# A minibinder against 7,8-dihydroneopterin aldolase

Our target is 7,8-dihydroneopterin aldolase from Chloroflexota.

Target sequence: MRRTVSDRHEDKIMLTGLELYGFHGVLDDEKTTSQKFIIDVCLYQDLTLSGRTDDLKLTTDYSSVYKIIKNVVENNSFNLIEALANEIANKIISNFLINKVMVTVEKPNAPIDGAIFSTIAVQVTRER

Starting binder: MKPLSEYTDEDLKEVFKNLDSVAEMYQYIQDILSSGKMTDKEREVADRFQELYEEFAEEYLKNQ

A model of the two together, with the target as the first chain:
Amino acid sequence: MRRTVSDRHEDKIMLTGLELYGFHGVLDDEKTTSQKFIIDVCLYQDLTLSGRTDDLKLTTDYSSVYKIIKNVVENNSFNLIEALANEIANKIISNFLINKVMVTVEKPNAPIDGAIFSTIAVQVTRER
Amino acid sequence: MKPLSEYTDEDLKEVFKNLDSVAEMYQYIQDILSSGKMTDKEREVADRFQELYEEFAEEYLKNQ
């Protein structure tokens, strides 16, 4: 069994519980009626240098990451929440010095007739 | 700073000889990323910088 070097690098920046509203789903009503989505992201990046130096110039600006997530959720309409999650991951990888990201998209009010649940979610990991 | 696409591997390794240079290069690359105008050649250099950044961080910990 062989582990990659990335398996030993666990430092990450997390944005959790981001409540955003959008139009994502396969049903016609989902394309016209706003739903809540809950977004978590893990941005995998070494935090040793920034933590030791207290230097903003050596880390990812999580405020800028939030703005990109908000833009993707609000300015697109996907059929599948894994497509939404993939687009968020792709935008983060293309706009920041982050080569591995994990994105979770929750759809707590998903219209599933007869279902009782806390949430429905997908989680994707993208690595450059 | 010269255009990012002109940085060789030797140029990048020179950056990692002190933390001020690393921070400056990090922000230079981030500014290009944020512009939405990064070329494929610039992406190659940025990816190489990220590899060296991780190696440097590991060595920094070992030597402390």

Every structure and binding outcome here is computed, and none is measured.

## 1. L33A+F56K+L61V

Predicted binding of the target after L33A+F56K+L61V improves over the starting design. Binder L33 lies against target N95, F96 and L97, while alanine reaches only N95. Binder K56 still meets target L49, and V61 only grazes target T48. Two hydrogen bonds appear, from binder Y26 to target T60 and from the binder's G36 backbone to target N95. Perhaps less bulk lets the helices settle differently. This variant becomes the template, our best design so far and the basis for further substitutions.

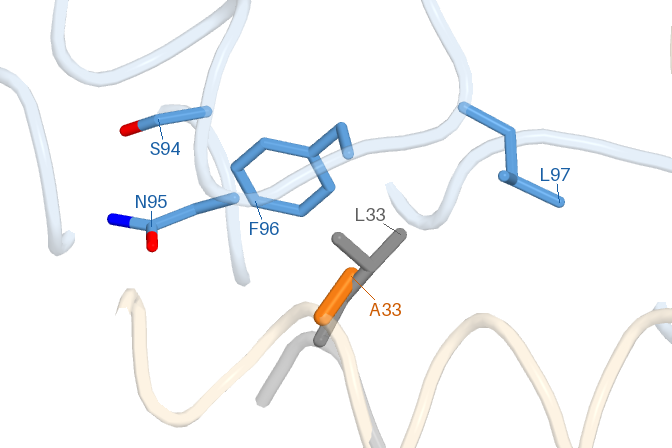
L33A near target S94, N95, F96 and L97, with the old side chain gray, the new one orange and target residues blue. These views use one predicted model apiece and draw its polar contacts as dashes; the text counts only contacts that most of the models share.

## 2. I29L+Q50H

In summary, I29L+Q50H is a predicted setback. Either side chain at binder position 29 touches target L97. Binder Q50 rests on L97 and hydrogen-bonds to its backbone and to target R128, whereas histidine trades all this for a bond to target N99. Binder R43 also loses its bond to the target's S94 backbone. The thinner contacts along this stretch may be the cost, and we keep the template.

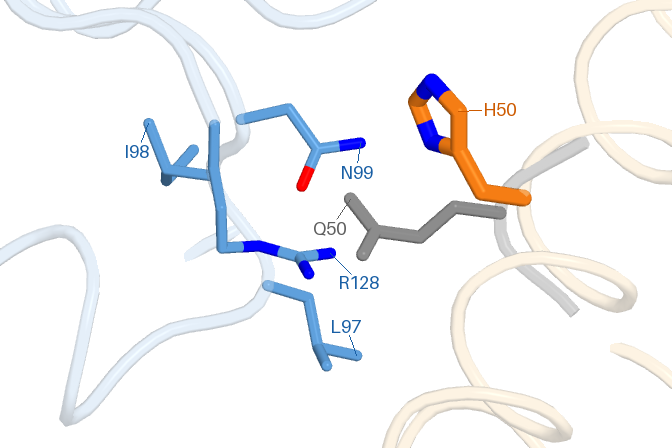
Q50H beside target L97, I98, N99 and R128.

## 3. Y26Q+Q27E+S34K+E51K

With Y26Q+Q27E+S34K+E51K on the binder, predicted binding is far down against the template. Binder Y26 bonds to target Q45 and T60 and covers L58, T59 and L97. Glutamine bonds to the target's K57 and L58 backbone but covers only L58. Binder E27 and K34 form salt bridges with target K57 and D61, and position 51 has no lasting contact. The new charge pairs apparently cannot make up for what is lost.

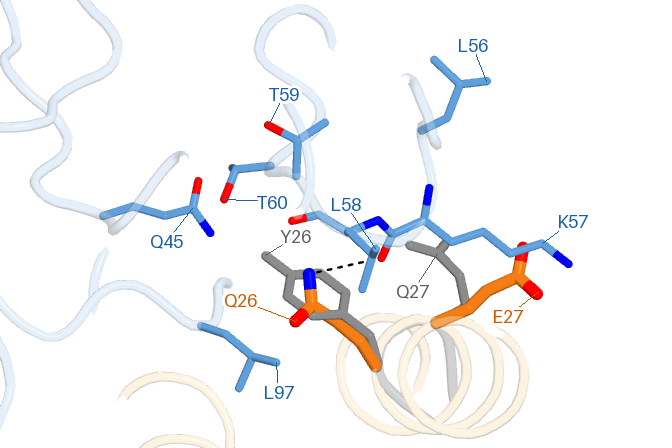
Y26Q and Q27E with target Q45, the L56 to T60 loop and L97.

## 4. Q50R+Y53T+A57L

For this binder, Q50R+Y53T+A57L is predicted to hinder binding severely. The model finds no reliable placement, so we have only the old contacts. Threonine may be too short to reach target L49 and L58 as binder Y53 does, and arginine at 50 would bring positive charge toward target R128. The template stands.

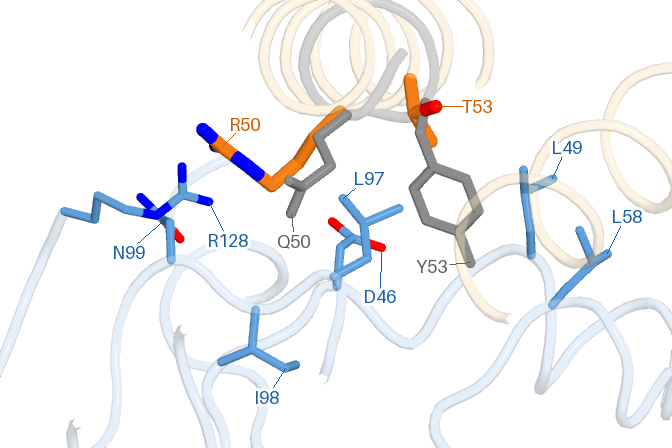
Q50R and Y53T among target D46, L49, L58, L97 and R128.

## 5. G36T+Q50M+E54W+Y60Q

We evaluate G36T+Q50M+E54W+Y60Q, and the predicted verdict is a large loss. Binder T36 lacks the glycine's backbone bond to target N95, and Q60 keeps target L49 but gives up R52. Binder M50 retains packing on target L97 without the hydrogen bonds, while W54 reaches target H9 and D46. With several contacts going at once, we cannot single out a cause.

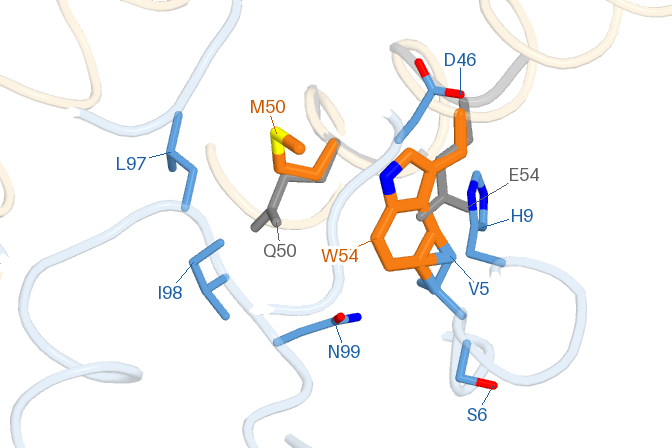
E54W and Q50M near target H9, D46, L97 and N99.

## 6. V22A+Y26M+Q64W

Modelled binding after V22A+Y26M+Q64W remains comparable. Binder A22 nearly lets go of target L58, while W64 gains packing on target R52. Binder M26 loses the tyrosine's hydrogen bonds but still covers target L58, T59 and L97. That suggests nonpolar coverage matters more here than the hydroxyl, although gains and losses could be cancelling. The template is unchanged.

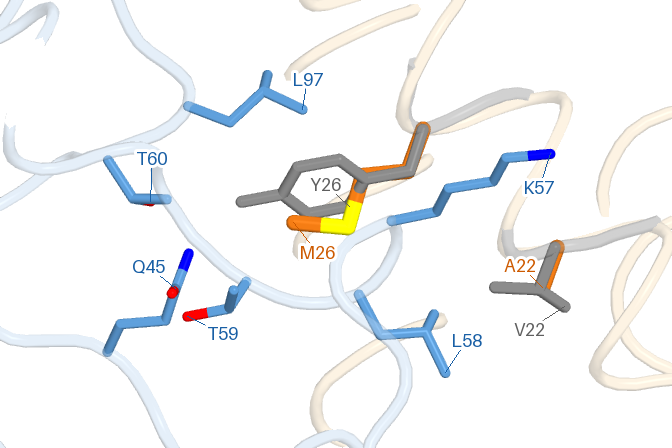
Y26M and V22A facing target Q45, L58, T59, T60 and L97.

## 7. S35R+D47Q+E54W+A57L

The computed summary for S35R+D47Q+E54W+A57L is a major setback, with no dependable binding arrangement. Neutral glutamine cannot reproduce the salt bridge from binder D47 to target R128. The other three positions only brush the target in the template, and all become bulkier. Crowding is plausible, particularly where binder A57 faces target D46, T48 and L49.

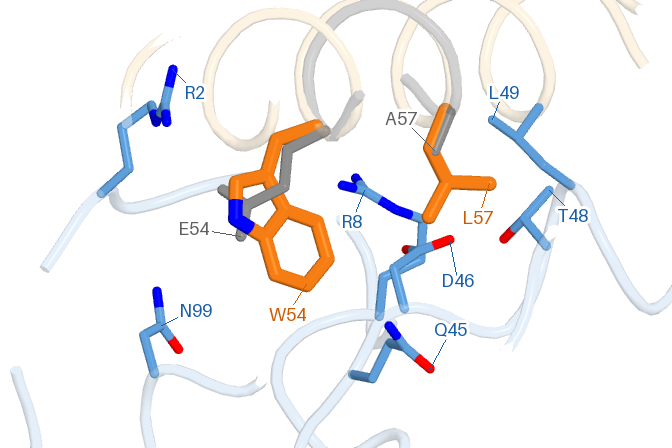
E54W and A57L laid onto the earlier design's pose, near target R8, D46, T48 and L49.

## 8. Q27E+G36N

Putting Q27E+G36N on the binder sends predicted binding far below the template. Binder E27 again pairs with the charge of target K57, at the expense of glutamine's hydrogen bond to that residue's backbone. Binder N36, like threonine earlier, loses the backbone bond to target N95. Glycine may allow a loop shape that these residues resist.

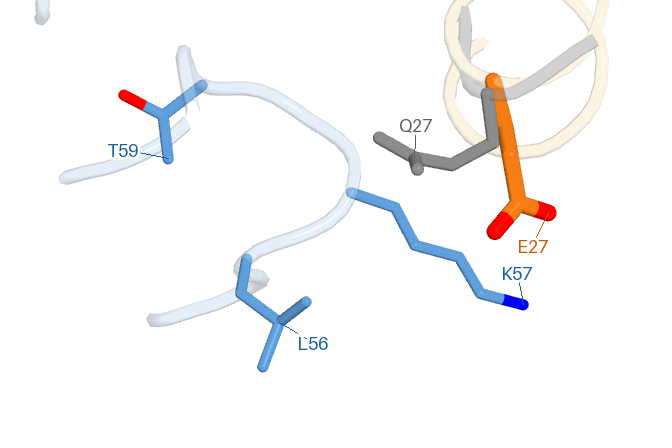
Q27E beside target L56, K57 and T59.

## 9. A23G+E44K+V61L

For this binder, A23G+E44K+V61L is expected to be about neutral. Binder G23 loosens the contact with target L58, L61 restores packing on target T48, and position 44 stays clear of the interface. Binder R43 also loses its bond to target S94. These changes may be minor or may offset each other, and none is carried forward.

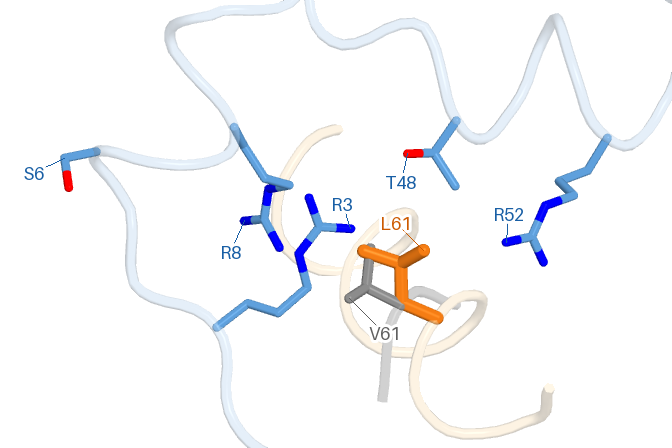
V61L near target R8, T48 and R52.

## 10. A23N+F49L+A57V

Next comes A23N+F49L+A57V, and the modelled verdict is a heavy loss, with no convincing complex. In the template, binder A23 sits on target L58 and F49 skims target L97, so both environments are partly nonpolar. Notice that enlarging binder A57 once more accompanies an unplaced binder. Space there may be tight, though that substitution never comes alone.

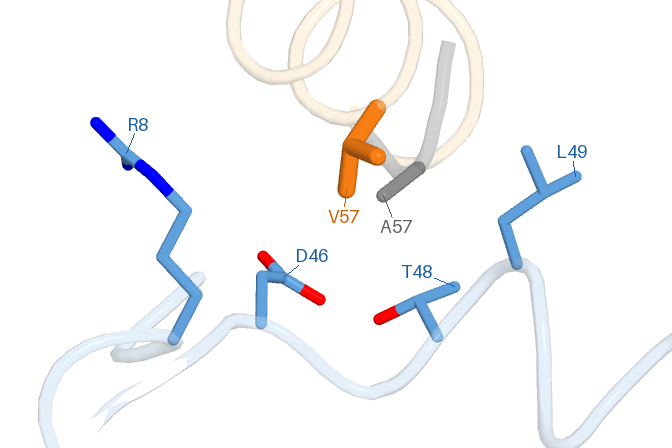
A57V facing target R8, D46, T48 and L49.

## 11. Q27E+E51K

Predicted binding after Q27E+E51K deteriorates. Binder position 51 makes no stable target contact with either charge, so suspicion falls on Q27E. Glutamine can donate a hydrogen bond to the backbone of target K57, and glutamate cannot. Its salt bridge with the flexible lysine side chain seems a poor exchange, consistent with both earlier variants carrying it.

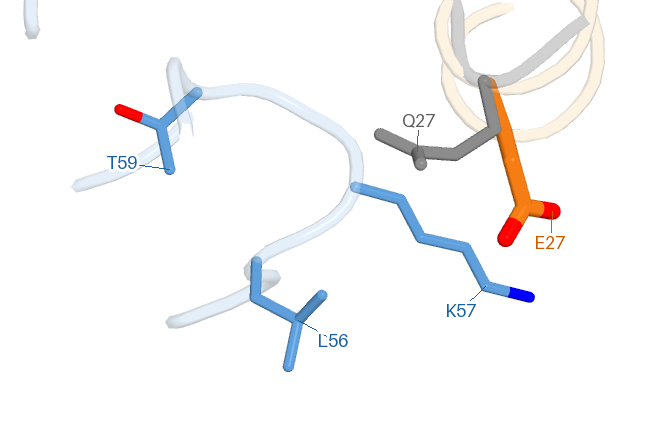
Q27E against target L56, K57 and T59.

## 12. L19V+R43L+Y53V

To sum up L19V+R43L+Y53V, we have a large predicted setback, and the binder cannot be placed with confidence. Leucine cannot supply the side-chain hydrogen bond from binder R43 to the target's S94 backbone. Binder L19 and Y53 both lean on target L49, and both shrink, which may leave that patch poorly covered.

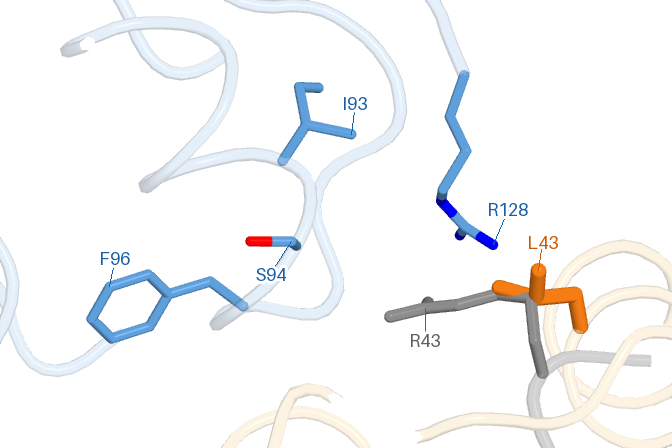
R43L near target I93, S94, F96 and R128.

## 13. R43E+A46V

With R43E+A46V on the binder, expected binding falls far below the template, again without a trustworthy complex. Binder R43 lies against target R128, so glutamate might look like a cure for repulsion. But arginine also provides packing and a donor for the target's S94 backbone, which may matter more. Branched valine at binder position 46, next to target L97, could contribute too.

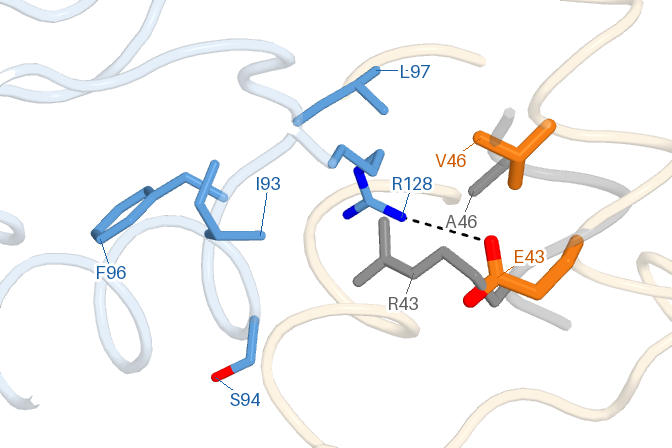
R43E and A46V with target S94, F96, L97 and R128.

## 14. Q50M+Y53F

For this binder, Q50M+Y53F is predicted to help binding. Binder M50 keeps the packing on target L97 and drops glutamine's hydrogen bonds. Binder F53 gives up the bond to the target's L58 backbone, and now packs against both L49 and L58. Nonpolar side chains seem to suit these leucines, perhaps because burying polar groups costs them their water. Q50M also appears in variant 5, so it is no guarantee by itself. The pair joins the template.

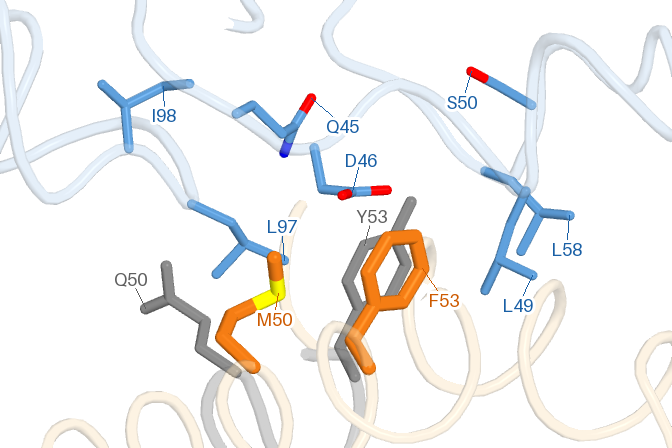
Y53F and Q50M among target Q45, D46, L49, L58 and L97.

## 15. L19V+A46Q+E54V+K56Y

We assess L19V+A46Q+E54V+K56Y, and the computed verdict is a gain. Binder V19 and Y56 both maintain contact with target L49. Binder Q46 packs on target L97, which alanine hardly reaches, and V54 removes a negative charge near target D46. Binder Q30 and F49 also settle onto L97, and Y60 onto target T53. Fuller packing is a plausible explanation, and all four substitutions enter the template.

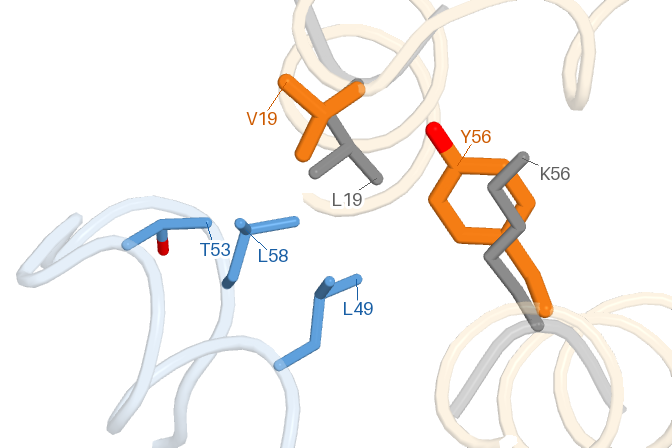
L19V and K56Y around target L49, T53 and L58.

## 16. A33S+D47E+V54Y

Modelled binding after A33S+D47E+V54Y deteriorates sharply. Binder S33 adds hydrogen bonds to the target's S94 and N95 backbone, and Y54 reaches target R3. However, binder E47 loses the salt bridge with target R128 despite keeping its charge, so length appears to matter. Binder Y26 also loses its bonds to target T59 and T60, and R43 its packing on R128. We keep the template.

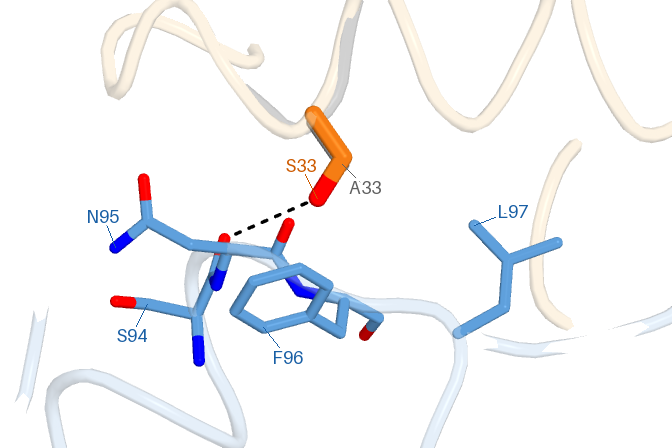
A33S beside target S94, N95, F96 and L97.

## 17. F49R+E58D

Our summary for F49R+E58D is a severe predicted setback, with no credible placement. Binder F49 now rests on target L97, and arginine would put a charge by that nonpolar surface. Binder E58 has no persistent target contact, although aspartate is generally less favorable in a helix. Either could contribute.

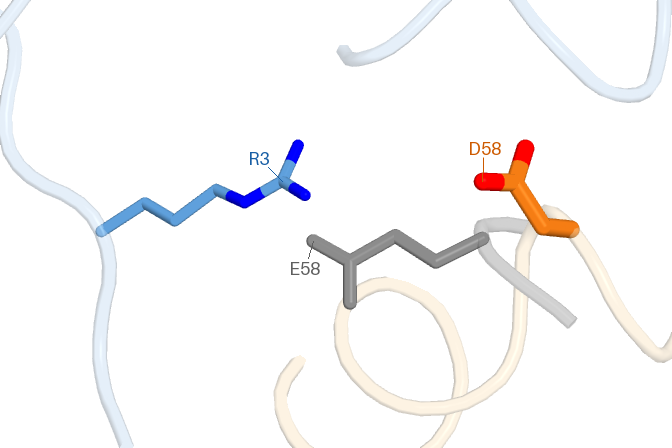
E58D laid onto the earlier design's pose, near target R3.

## 18. V22A+A23R+Y56R+E58D

With V22A+A23R+Y56R+E58D on the binder, predicted binding is far down on the template. Binder R23 and D58 gain salt bridges with target D55 and R8. Meanwhile, binder A22 scarcely reaches target L58, both R56 and V19 lose target L49, and Y60 loses target R52. Since V22A is tolerated in variant 6, the uncovering of L49 may matter more. The template stays.

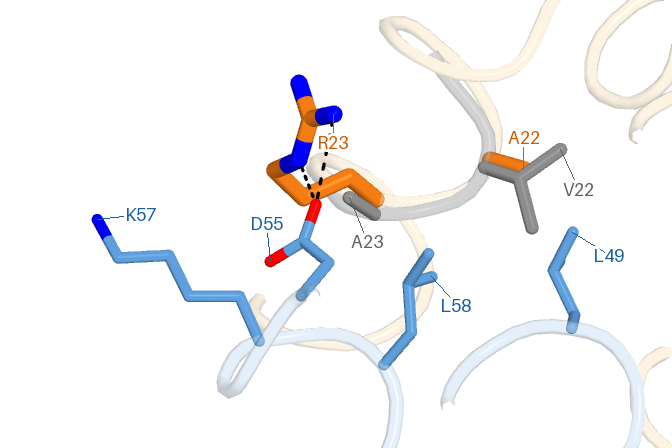
A23R and V22A near target L49, D55, K57 and L58.

## What this target wants from a binder

The best design is variant 15, which relative to the start carries L19V+L33A+A46Q+Q50M+Y53F+E54V+F56Y+L61V. It is predicted to bind far better than the starting design, with a confidently modelled interface.

Final binder: MKPLSEYTDEDLKEVFKNVDSVAEMYQYIQDIASSGKMTDKEREVQDRFMELFVEYAEEYVKNQ

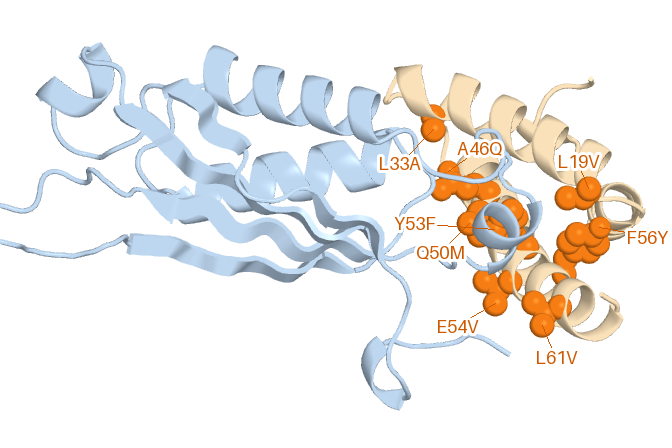
The final complex, with the target pale blue, the binder pale orange and side chains that differ from the start as orange spheres.

Because substitutions come in groups, individual preferences remain inferences. Above all, the predictions favor covering three target leucines with the binder's second and third helices. Target L49 takes binder V19 and the aromatics F53, Y56 and Y60. Target L58 takes binder V22, A23, Y26 and F53. Target L97 takes binder Y26, I29, F49 and M50, along with Q30 and Q46. Position 53 seems to need a ring, while methionine can be tolerated at 26.

Around this patch, the predictions favor a few well-placed polar groups: binder Q27, Q30 and R43 as donors to the target backbone at K57, N95 and S94, and the short acid D47 against target R128. They also favor keeping binder positions 33 and 57 as alanine, and 36 as glycine.

They disfavor shrinking binder position 53, enlarging 57, placing a large aromatic at 54, or replacing R43, D47 or F49. And they warn against trading packing or backbone hydrogen bonds for new salt bridges, since every variant that gains one here is predicted to bind less well.